How does a binder grip a surface where charged and oily groups sit side by side? This site, on a YCII-related domain-containing protein from Sphingomonadales, mixes acidic side chains and an arginine with prolines, aromatic rings and exposed backbone. Our binder is a nanobody, and each trial compares a variant with the baseline, the best design so far. Structures and outcomes alike are computed, so read every effect on binding as a prediction.

Target sequence: MNTSNKRALRVAVHVPVAPATLAALLGGHRGALEDDPVMARMLAILRAPGALGDFGVYHGVAEIGLGWETFAPSPDANPTLGSAGQIEHSPTVTLVSWIPAEAPAEAIDGALAALMDAHPWEVPVIEVTETRLLVRG

Starting nanobody: QLQLVESGGGLVQPGGSLRLSCEASGFSVGTSDMYWYRQAPGKQRELVAFINRRGVIRYADSVKGRFTISRDNAKNTVYLQMNSLRPEDTAIYYCVTAQVTGGFADNYWGKGTPVTVSS

Folding the sequences together gives this model.
């Protein structure tokens, strides 16, 4: 078998989910992904025809990480109630997928714009990283 | 208290049309992400369409070109216009909102309105 390097853009999208969604996923109920409206719309973009998650034989390929985003509001945040600096833990799922580096620039830009447009935060956390995938030939 | 009430479902022949309505209270549809889901007997719930607070609209491939989501902010109502209906569209249709505040999400579901497409 031949081994080669496939250049790709690794796209990681941080998606807020309902606490009940995260609890169900941790309990093994994978259908909770499709029942969460925010997650379902991000998955629909990933699964649409295009460059995201396209490995030829398999399409719409993504990895899913379960967890929380943690943060503390700034002392200057002027909270309506409670204490500035309180640590927060918000249920967050990480979707990771890949775009082939040789995809047309329009396809890359279109995929990234679609994810940005659908994301519920004003300032989404979407990471794009150049990487190499070891593939068989 | 957030509430979503669907209406407009019923029995229709293949090729027919229905317009579903979702009247919201306790929040504004114009500043919220709004969704239509459906669940056919014995199947998992399926996202059919959404319209987000920025006006971005998307449809499931199975309904694209036949269904149209819209909203009327003055009536605080979201609609699903369903044309060229098929037996496969038979399901209970749910109006859904996800309220995302301060990084937290909460999901609210209506009771659903049944749609039956049969000859």
């Amino acid at each position: 078998m031949n081994t080669s390097n496939k250049r790709a853009l690794r796209v990681a999208v941080h998606v807020p989910v309902a606490p009940a969604t995260l609890a169900a996923l941790l309990g093994g109920h994978r259908g909770a992904l499709e029942d969460d409206p925010v997650m379902a719309r991000m998955l629909a973009i990933l699964r649409a025809p295009g460059a995201l998650g396209d490995f030829g034989v398999y399409h719409g390929v993504a990895e899913i990480g379960l967890g929380w985003e943690t943060f503390a509001p700034s002392p200057d945040a002027n909270p309506t109630l409670g204490s500035a600096g309180q640590i927060e833990h918000s249920p967050t799922v990480t979707l990771v997928s890949w775009i082939p580096a040789e995809a047309p620039a329009e396809a890359i830009d279109g995929a990234l714009a679609a994810l940005m447009d659908a994301h519920p935060w004003e300032v989404p956390v979407i990471e794009v990283t150049e990487t190499r995938l070891l593939v068989r030939g | 208290q957030l509430q979503l009430v669907e209406s407009g479902g019923g029995l229709v022949q293949p090729g027919g049309s229905l317009r579903l309505s979702c009247e919201a209270s306790g929040f504004s549809v114009g500043t919220s992400d709004m969704y239509w889901y459906r669940q056919a007997p014995g199947k998992q719930r399926e996202l059919v369409a959404f319209i987000n607070r920025r006006g971005v609209i998307r449809y499931a491939d199975s309904v694209k070109g036949r269904f149209t989501i819209s909203r009327d902010n003055a009536k605080n109502t979201v609609y699903l216009q369903m044309n060229s209906l098929r037996p496969e569209d038979t399901a209970i249709y749910y109006c859904v909102t996800a309220q995302v505040t301060g990084g937290f999400a909460d999901n609210y579901w209506g009771k659903g309105t049944p749609v039956t497409v049969s000859s």

Numbering runs sequentially along each chain, not by an antibody scheme. Every swap is in the nanobody, whose binding loops are CDR1, CDR2 and CDR3.

## Trial 1: Position 54

Arg54 in CDR2 hydrogen-bonds to the target's backbone at Asp117 and His119. Which is predicted to bind more strongly, Arg54→Glu or the baseline?

Result: The baseline. The variant cannot be placed reliably, but a negative side chain plausibly suits neither backbone carbonyls nor the acidic Asp117.

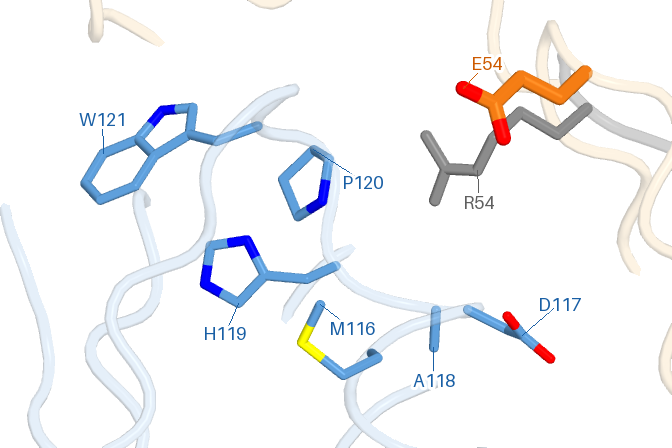
Arg54→Glu, with the old side chain gray, the new one orange, and target residues including Asp117 and His119 blue. Throughout, dashed lines are the polar contacts of just the one model drawn; the text follows the consensus of the predictions, so the two can differ.

## Trial 2: Position 56

Val56 in CDR2 only grazes the target's Asp117. Should we prioritize Val56→Lys when choosing binders to make?

Result: No, predicted binding falls sharply. A lysine near an aspartate sounds attractive, but no trustworthy pose emerges, and the contacts leave the loss unexplained.

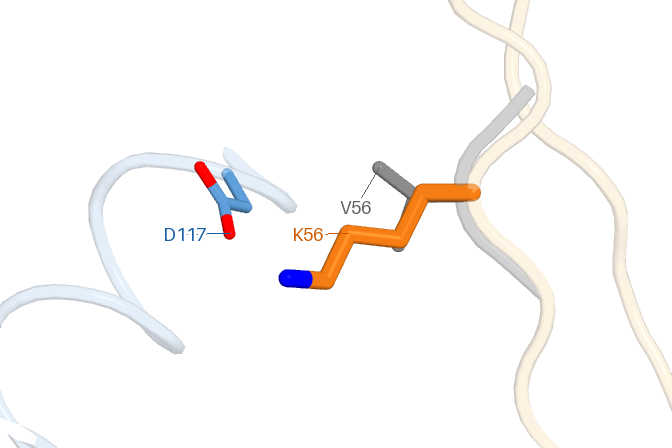
Val56→Lys near target Asp117, with the variant laid onto the earlier design's pose.

## Trial 3: Positions 54 and 100

Arg54 bonds to the target's backbone, while Val100 in CDR3 rests against target Pro120. If we introduce Arg54→His and Val100→Phe, does binding go down?

Result: Yes, it is predicted to drop. The pose is uncertain. Histidine largely gives up the positive charge and phenylalanine may crowd the proline, so either could be responsible.

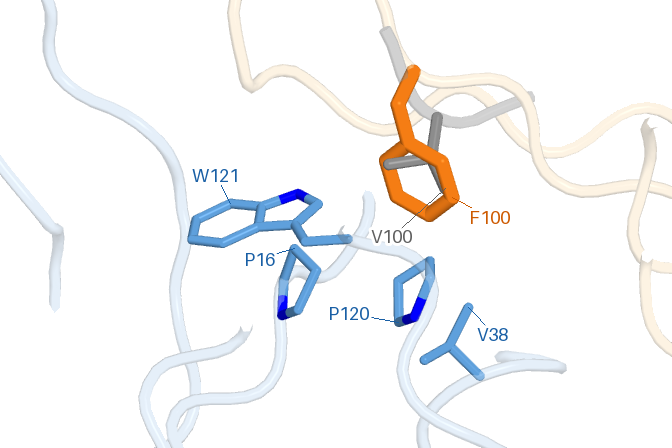
Val100→Phe with target Pro16, Val38, Pro120 and Trp121.

## Trial 4: Positions 50 and 54

Phe50 in CDR2 lies against target Arg41, and Arg54 reaches the backbone of target Asp117 and His119. Is it true that Phe50→Leu with Arg54→Asn leaves binding unaffected?

Result: No, computed binding drops steeply. There is no dependable pose to inspect. An aromatic ring and a positive charge disappear together, and we cannot separate their costs.

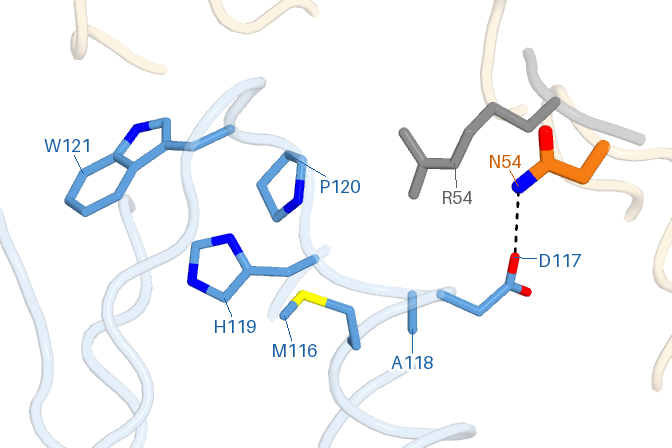
Arg54→Asn beside the target stretch from Met116 to Trp121.

## Trial 5: Position 103

Gly103 in CDR3 makes only glancing contact with target Pro16, Ser90 and Trp121. How does predicted affinity change with Gly103→Arg?

Result: Predicted affinity rises greatly, and this variant becomes the baseline. The arginine forms a salt bridge with target Glu69, lies against Phe71 and Trp121, and hydrogen-bonds to the backbone of Val123. Its own backbone bonds to Trp121. Arginine probably fits because its long, flat-tipped side chain can cover aromatic rings while delivering charge to an acid.

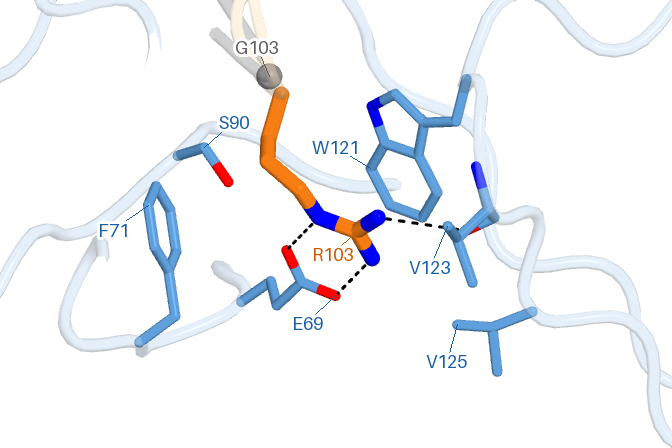
Gly103→Arg among target Glu69, Phe71, Trp121 and Val123.

## Trial 6: Position 58

In this baseline, Arg58 in CDR2 presses against target Arg41, bringing two positive charges close. Which should bind more strongly, Arg58→Asn or the baseline?

Result: The variant is predicted stronger, so Asn58 joins Arg103 in the baseline. Asparagine still touches Arg41, and the likely benefit is relief of repulsion. The gain comes even though the binder's Gln44 loses its bond to the backbone of target Gly31, and its Phe104 leaves target Leu81.

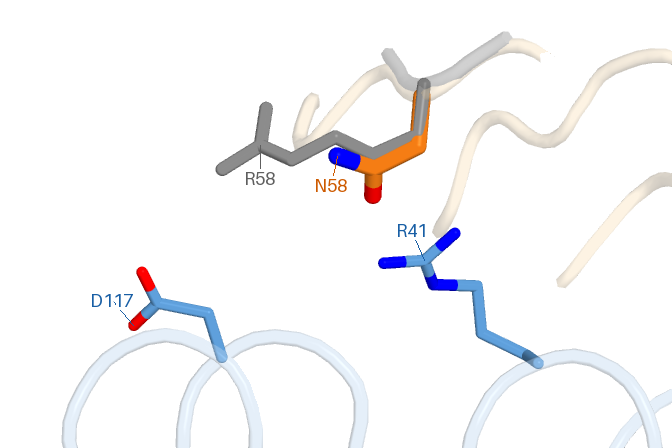
Arg58→Asn with target Arg41 and Asp117.

## Trial 7: Position 104

Phe104 in CDR3 spreads across target Glu88, His89, Ser90 and Pro91. Does Phe104→Gly deserve priority?

Result: Not particularly; predicted binding is about the same, and the baseline stays. Glycine scarcely reaches Ser90. The binder's Arg103 loses its bond to target Val123 but gains a backbone bond to Ser90 and packing against Glu69, which may offset the missing ring.

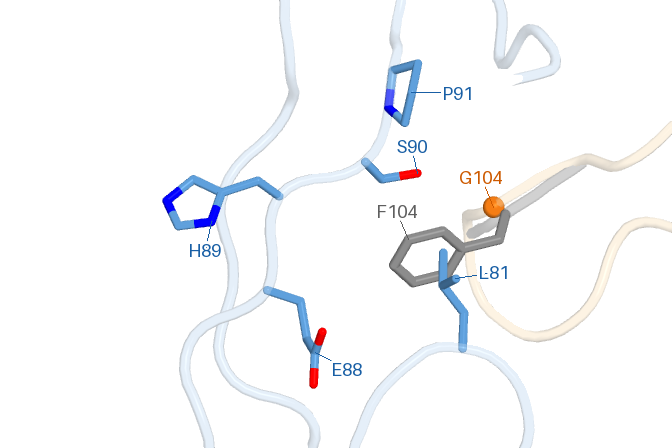
Phe104→Gly beside target Leu81 and Glu88 through Pro91.

## Trial 8: Positions 35 and 103

Tyr35 in CDR1 sits against target Pro37, and Arg103 engages target Glu69, Phe71, Trp121 and Val123. So if we introduce Tyr35→Leu and Arg103→Met, does binding go down?

Result: Yes, modelled binding falls a long way. Leu35 touches Pro37 and target Arg41. Met103 keeps the aromatic contacts and touches Glu69, but the salt bridge and hydrogen bonds at this position vanish. That loss is the likelier cause, although the paired swaps prevent a firm assignment.

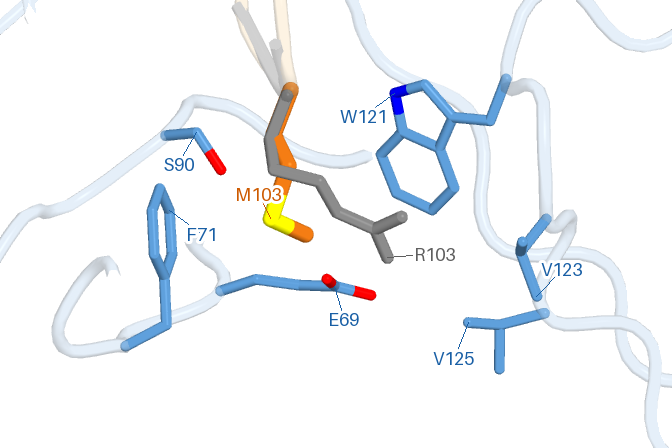
Arg103→Met among target Glu69, Phe71 and Trp121.

## Trial 9: Position 104 again

Phe104 covers the target strand from Glu88 to Pro91. Is it true that Phe104→Lys would leave binding unaffected?

Result: Yes, essentially, in the prediction, so phenylalanine stays. Lysine touches Ser90 and forms a salt bridge with Glu88, perhaps gaining only what it pays to shed water. With glycine also tolerated, this position seems undemanding.

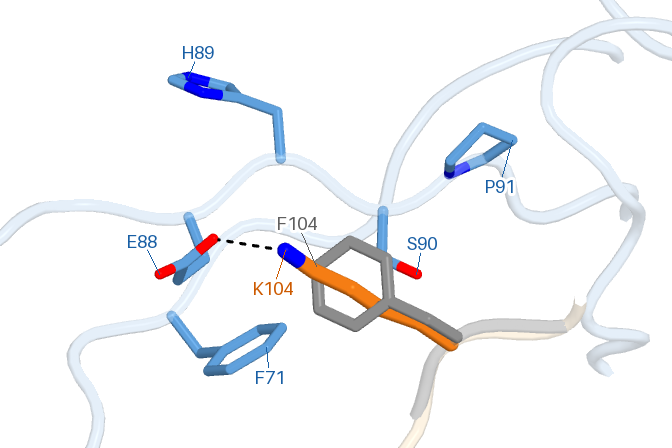
Phe104→Lys with target Phe71 and Glu88 through Pro91.

## Trial 10: Position 54 again

Arg54 still donates hydrogen bonds to the backbone of target Asp117 and His119. Which ranks higher for predicted binding, Arg54→Lys or the baseline?

Result: Neither; they look equivalent, and we keep arginine. Lysine holds no lasting contact with the target. Since variants carrying glutamate, histidine or asparagine here fare worse, positive charge may matter more than the bonds, though those trials use an earlier baseline and two include another swap.

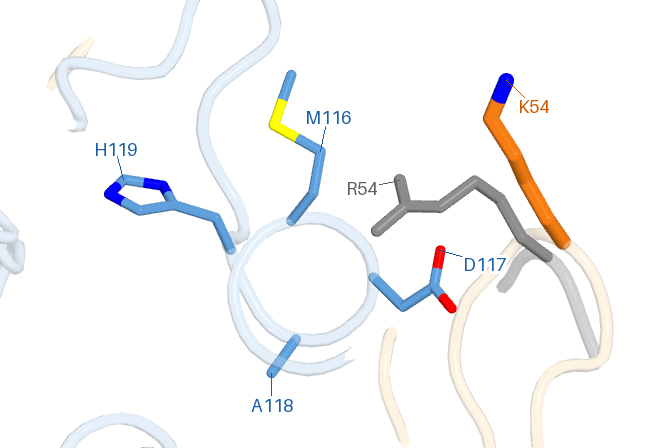
Arg54→Lys beside target Met116 through His119.

## Trial 11: Positions 35 and 50

Tyr35 contacts target Pro37, and Phe50 contacts target Arg41 and Ala118. Should we prioritize Tyr35→Thr with Phe50→Met?

Result: There is no particular reason to; expected binding is about unchanged, and neither is kept. Threonine still meets Pro37, while methionine reaches both Pro37 and Arg41. A flexible nonpolar chain can apparently stand in for the ring at 50 in this pairing.

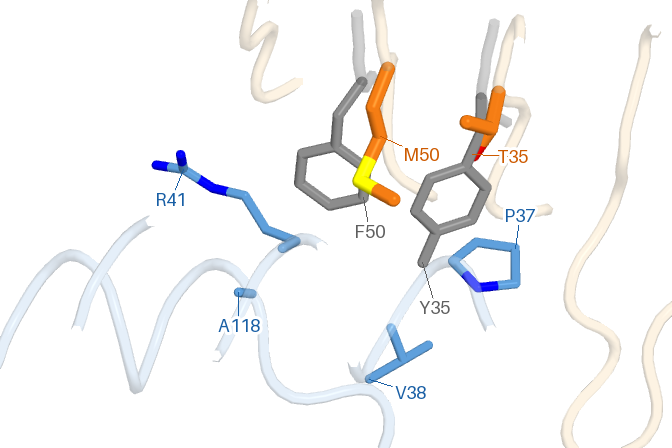
Tyr35→Thr and Phe50→Met with target Pro37, Arg41 and Ala118.

## Trial 12: Position 102

Gly102 in CDR3 just brushes target Trp121. If we introduce Gly102→Tyr, does binding fall?

Result: No, computed binding holds steady, and glycine stays. Tyrosine settles against target Phe71. The added contact may be offset by the loss of glycine's backbone freedom.

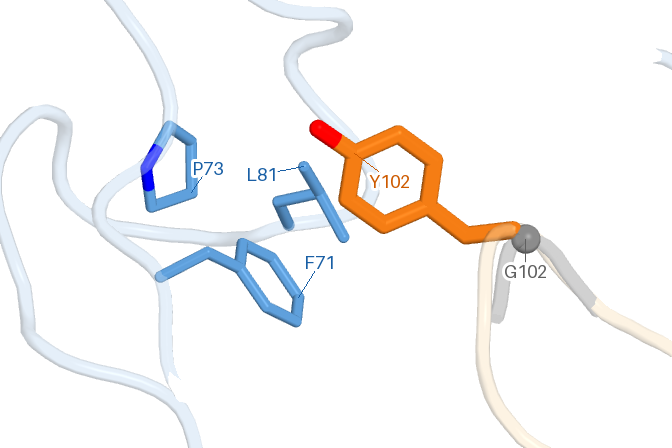
Gly102→Tyr with target Phe71, Pro73 and Leu81.

## Trial 13: Positions 52 and 107

Asn52 in CDR2 hydrogen-bonds to the backbone of target Asp117. Asn107 in CDR3 bonds to target Asp36 and touches Pro37. Would Asn52→Thr with Asn107→His leave binding unaffected?

Result: No, predicted binding rises, and both swaps enter the baseline. Thr52 only skims target Arg41, and His107 lies against Asp36 and Pro37. Both original hydrogen bonds go, but Arg41 gains a salt bridge to the binder's Asp33 and a hydrogen bond and packing with Tyr35, while leaving the binder's Leu47 and Asn58. Better pairing of Arg41 may explain the gain, which we cannot credit to either swap alone.

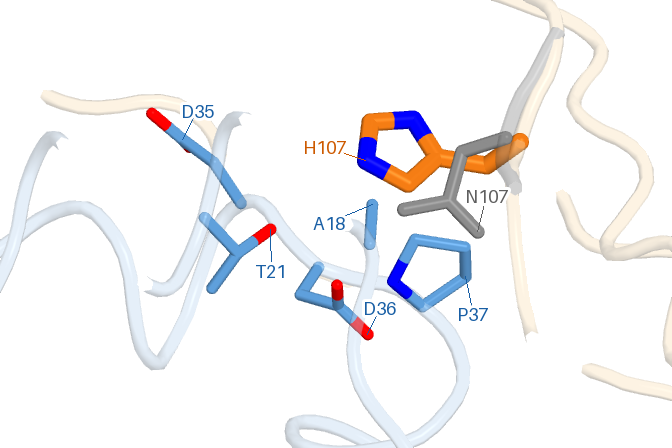
Asn107→His near target Asp35, Asp36 and Pro37.

## Trial 14: Positions 50 and 105

Phe50 leans on target Arg41, and Ala105 in CDR3 on target Pro16 and Val17. What happens to predicted affinity with Phe50→Gln and Ala105→Tyr?

Result: Predicted affinity falls. Tyr105 adds contacts with target Ala18, Asp36 and Val38, including hydrogen bonds, and Gln50 still touches Arg41. However, Arg41 loses its links to the binder's Asp33 and Tyr35 and bonds to Asn58 instead. That exchange may cost more than the tyrosine adds.

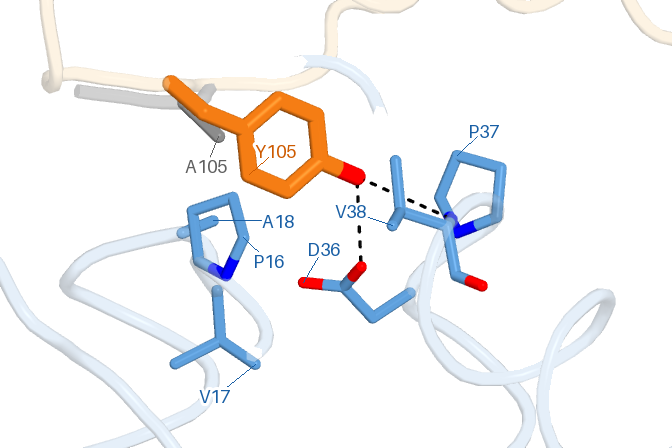
Ala105→Tyr with target Pro16 through Ala18 and Asp36 through Val38.

## Trial 15: Positions 35 and 50 again

Tyr35 now touches target Pro37 and hydrogen-bonds to Arg41, which Phe50 also flanks. Which should bind more strongly, Tyr35→Gln with Phe50→Glu, or the baseline?

Result: The baseline, by a wide predicted margin. Glu50 makes a salt bridge with Arg41, but Gln35 keeps only Pro37, and the binder's Tyr37, Arg53 and Val56 lose contacts. A new charge pair apparently cannot replace the nonpolar surface removed here.

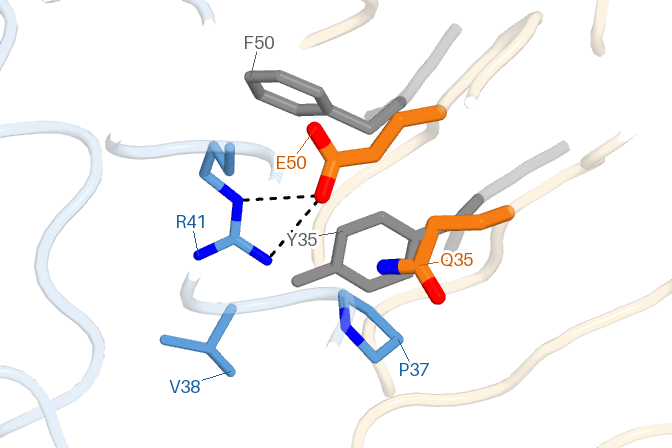
Tyr35→Gln and Phe50→Glu with target Pro37, Val38 and Arg41.

## Trial 16: Positions 50 and 52

Phe50 rests on target Arg41, which Thr52 hardly reaches. Is Phe50→Trp with Thr52→Gln worth prioritizing?

Result: Not especially; modelled binding is about level, and the baseline stands. Both new side chains touch Arg41, tryptophan reaches target Ala44, and glutamine bonds to the backbone of Asp117. Losses may balance these gains, as the binder's Arg54 releases target His119 and its Val56 leaves Asp117.

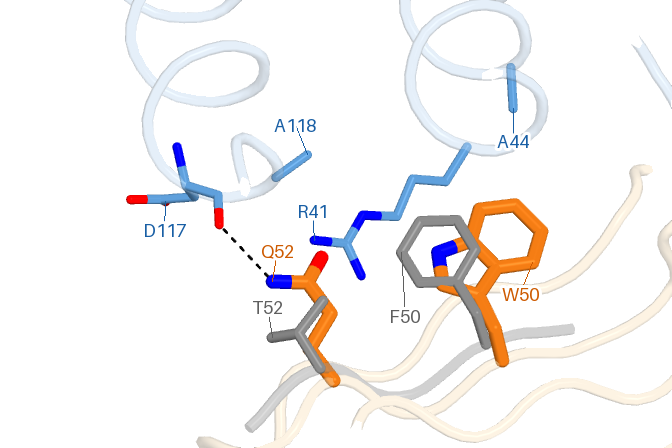
Phe50→Trp and Thr52→Gln with target Arg41, Ala44 and Asp117.

## What does this target want?

The best design carries Asn52→Thr, Arg58→Asn, Gly103→Arg and Asn107→His. Its interface is confidently modelled, and its predicted binding is far better than the start's.

Final nanobody: QLQLVESGGGLVQPGGSLRLSCEASGFSVGTSDMYWYRQAPGKQRELVAFITRRGVINYADSVKGRFTISRDNAKNTVYLQMNSLRPEDTAIYYCVTAQVTGRFADHYWGKGTPVTVSS

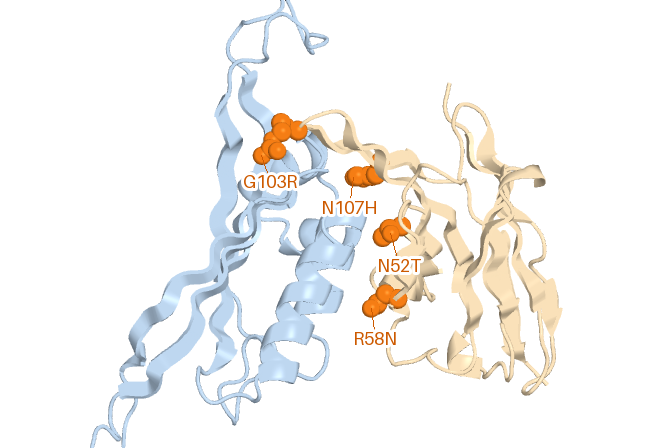
The final complex, with the target pale blue, the binder pale orange and side chains that differ from the start as orange spheres.

The predictions most clearly favor arginine at binder position 103, meeting target Glu69, Phe71 and Trp121 together. Around target Pro37 and Arg41, they favor the binder's Asp33 and Tyr35, a sizeable nonpolar residue at 50, and neutral asparagine over arginine at 58. They also favor Thr52 and His107 as a pair, and apparently a positive charge at 54. Positions 102 and 104 tolerate the swaps tried.

They argue against glutamate at 54, lysine at 56 and, on the evidence of paired swaps, polar residues at 50 or methionine at 103. They do not reward every added salt bridge or contact, so weigh each against what it displaces.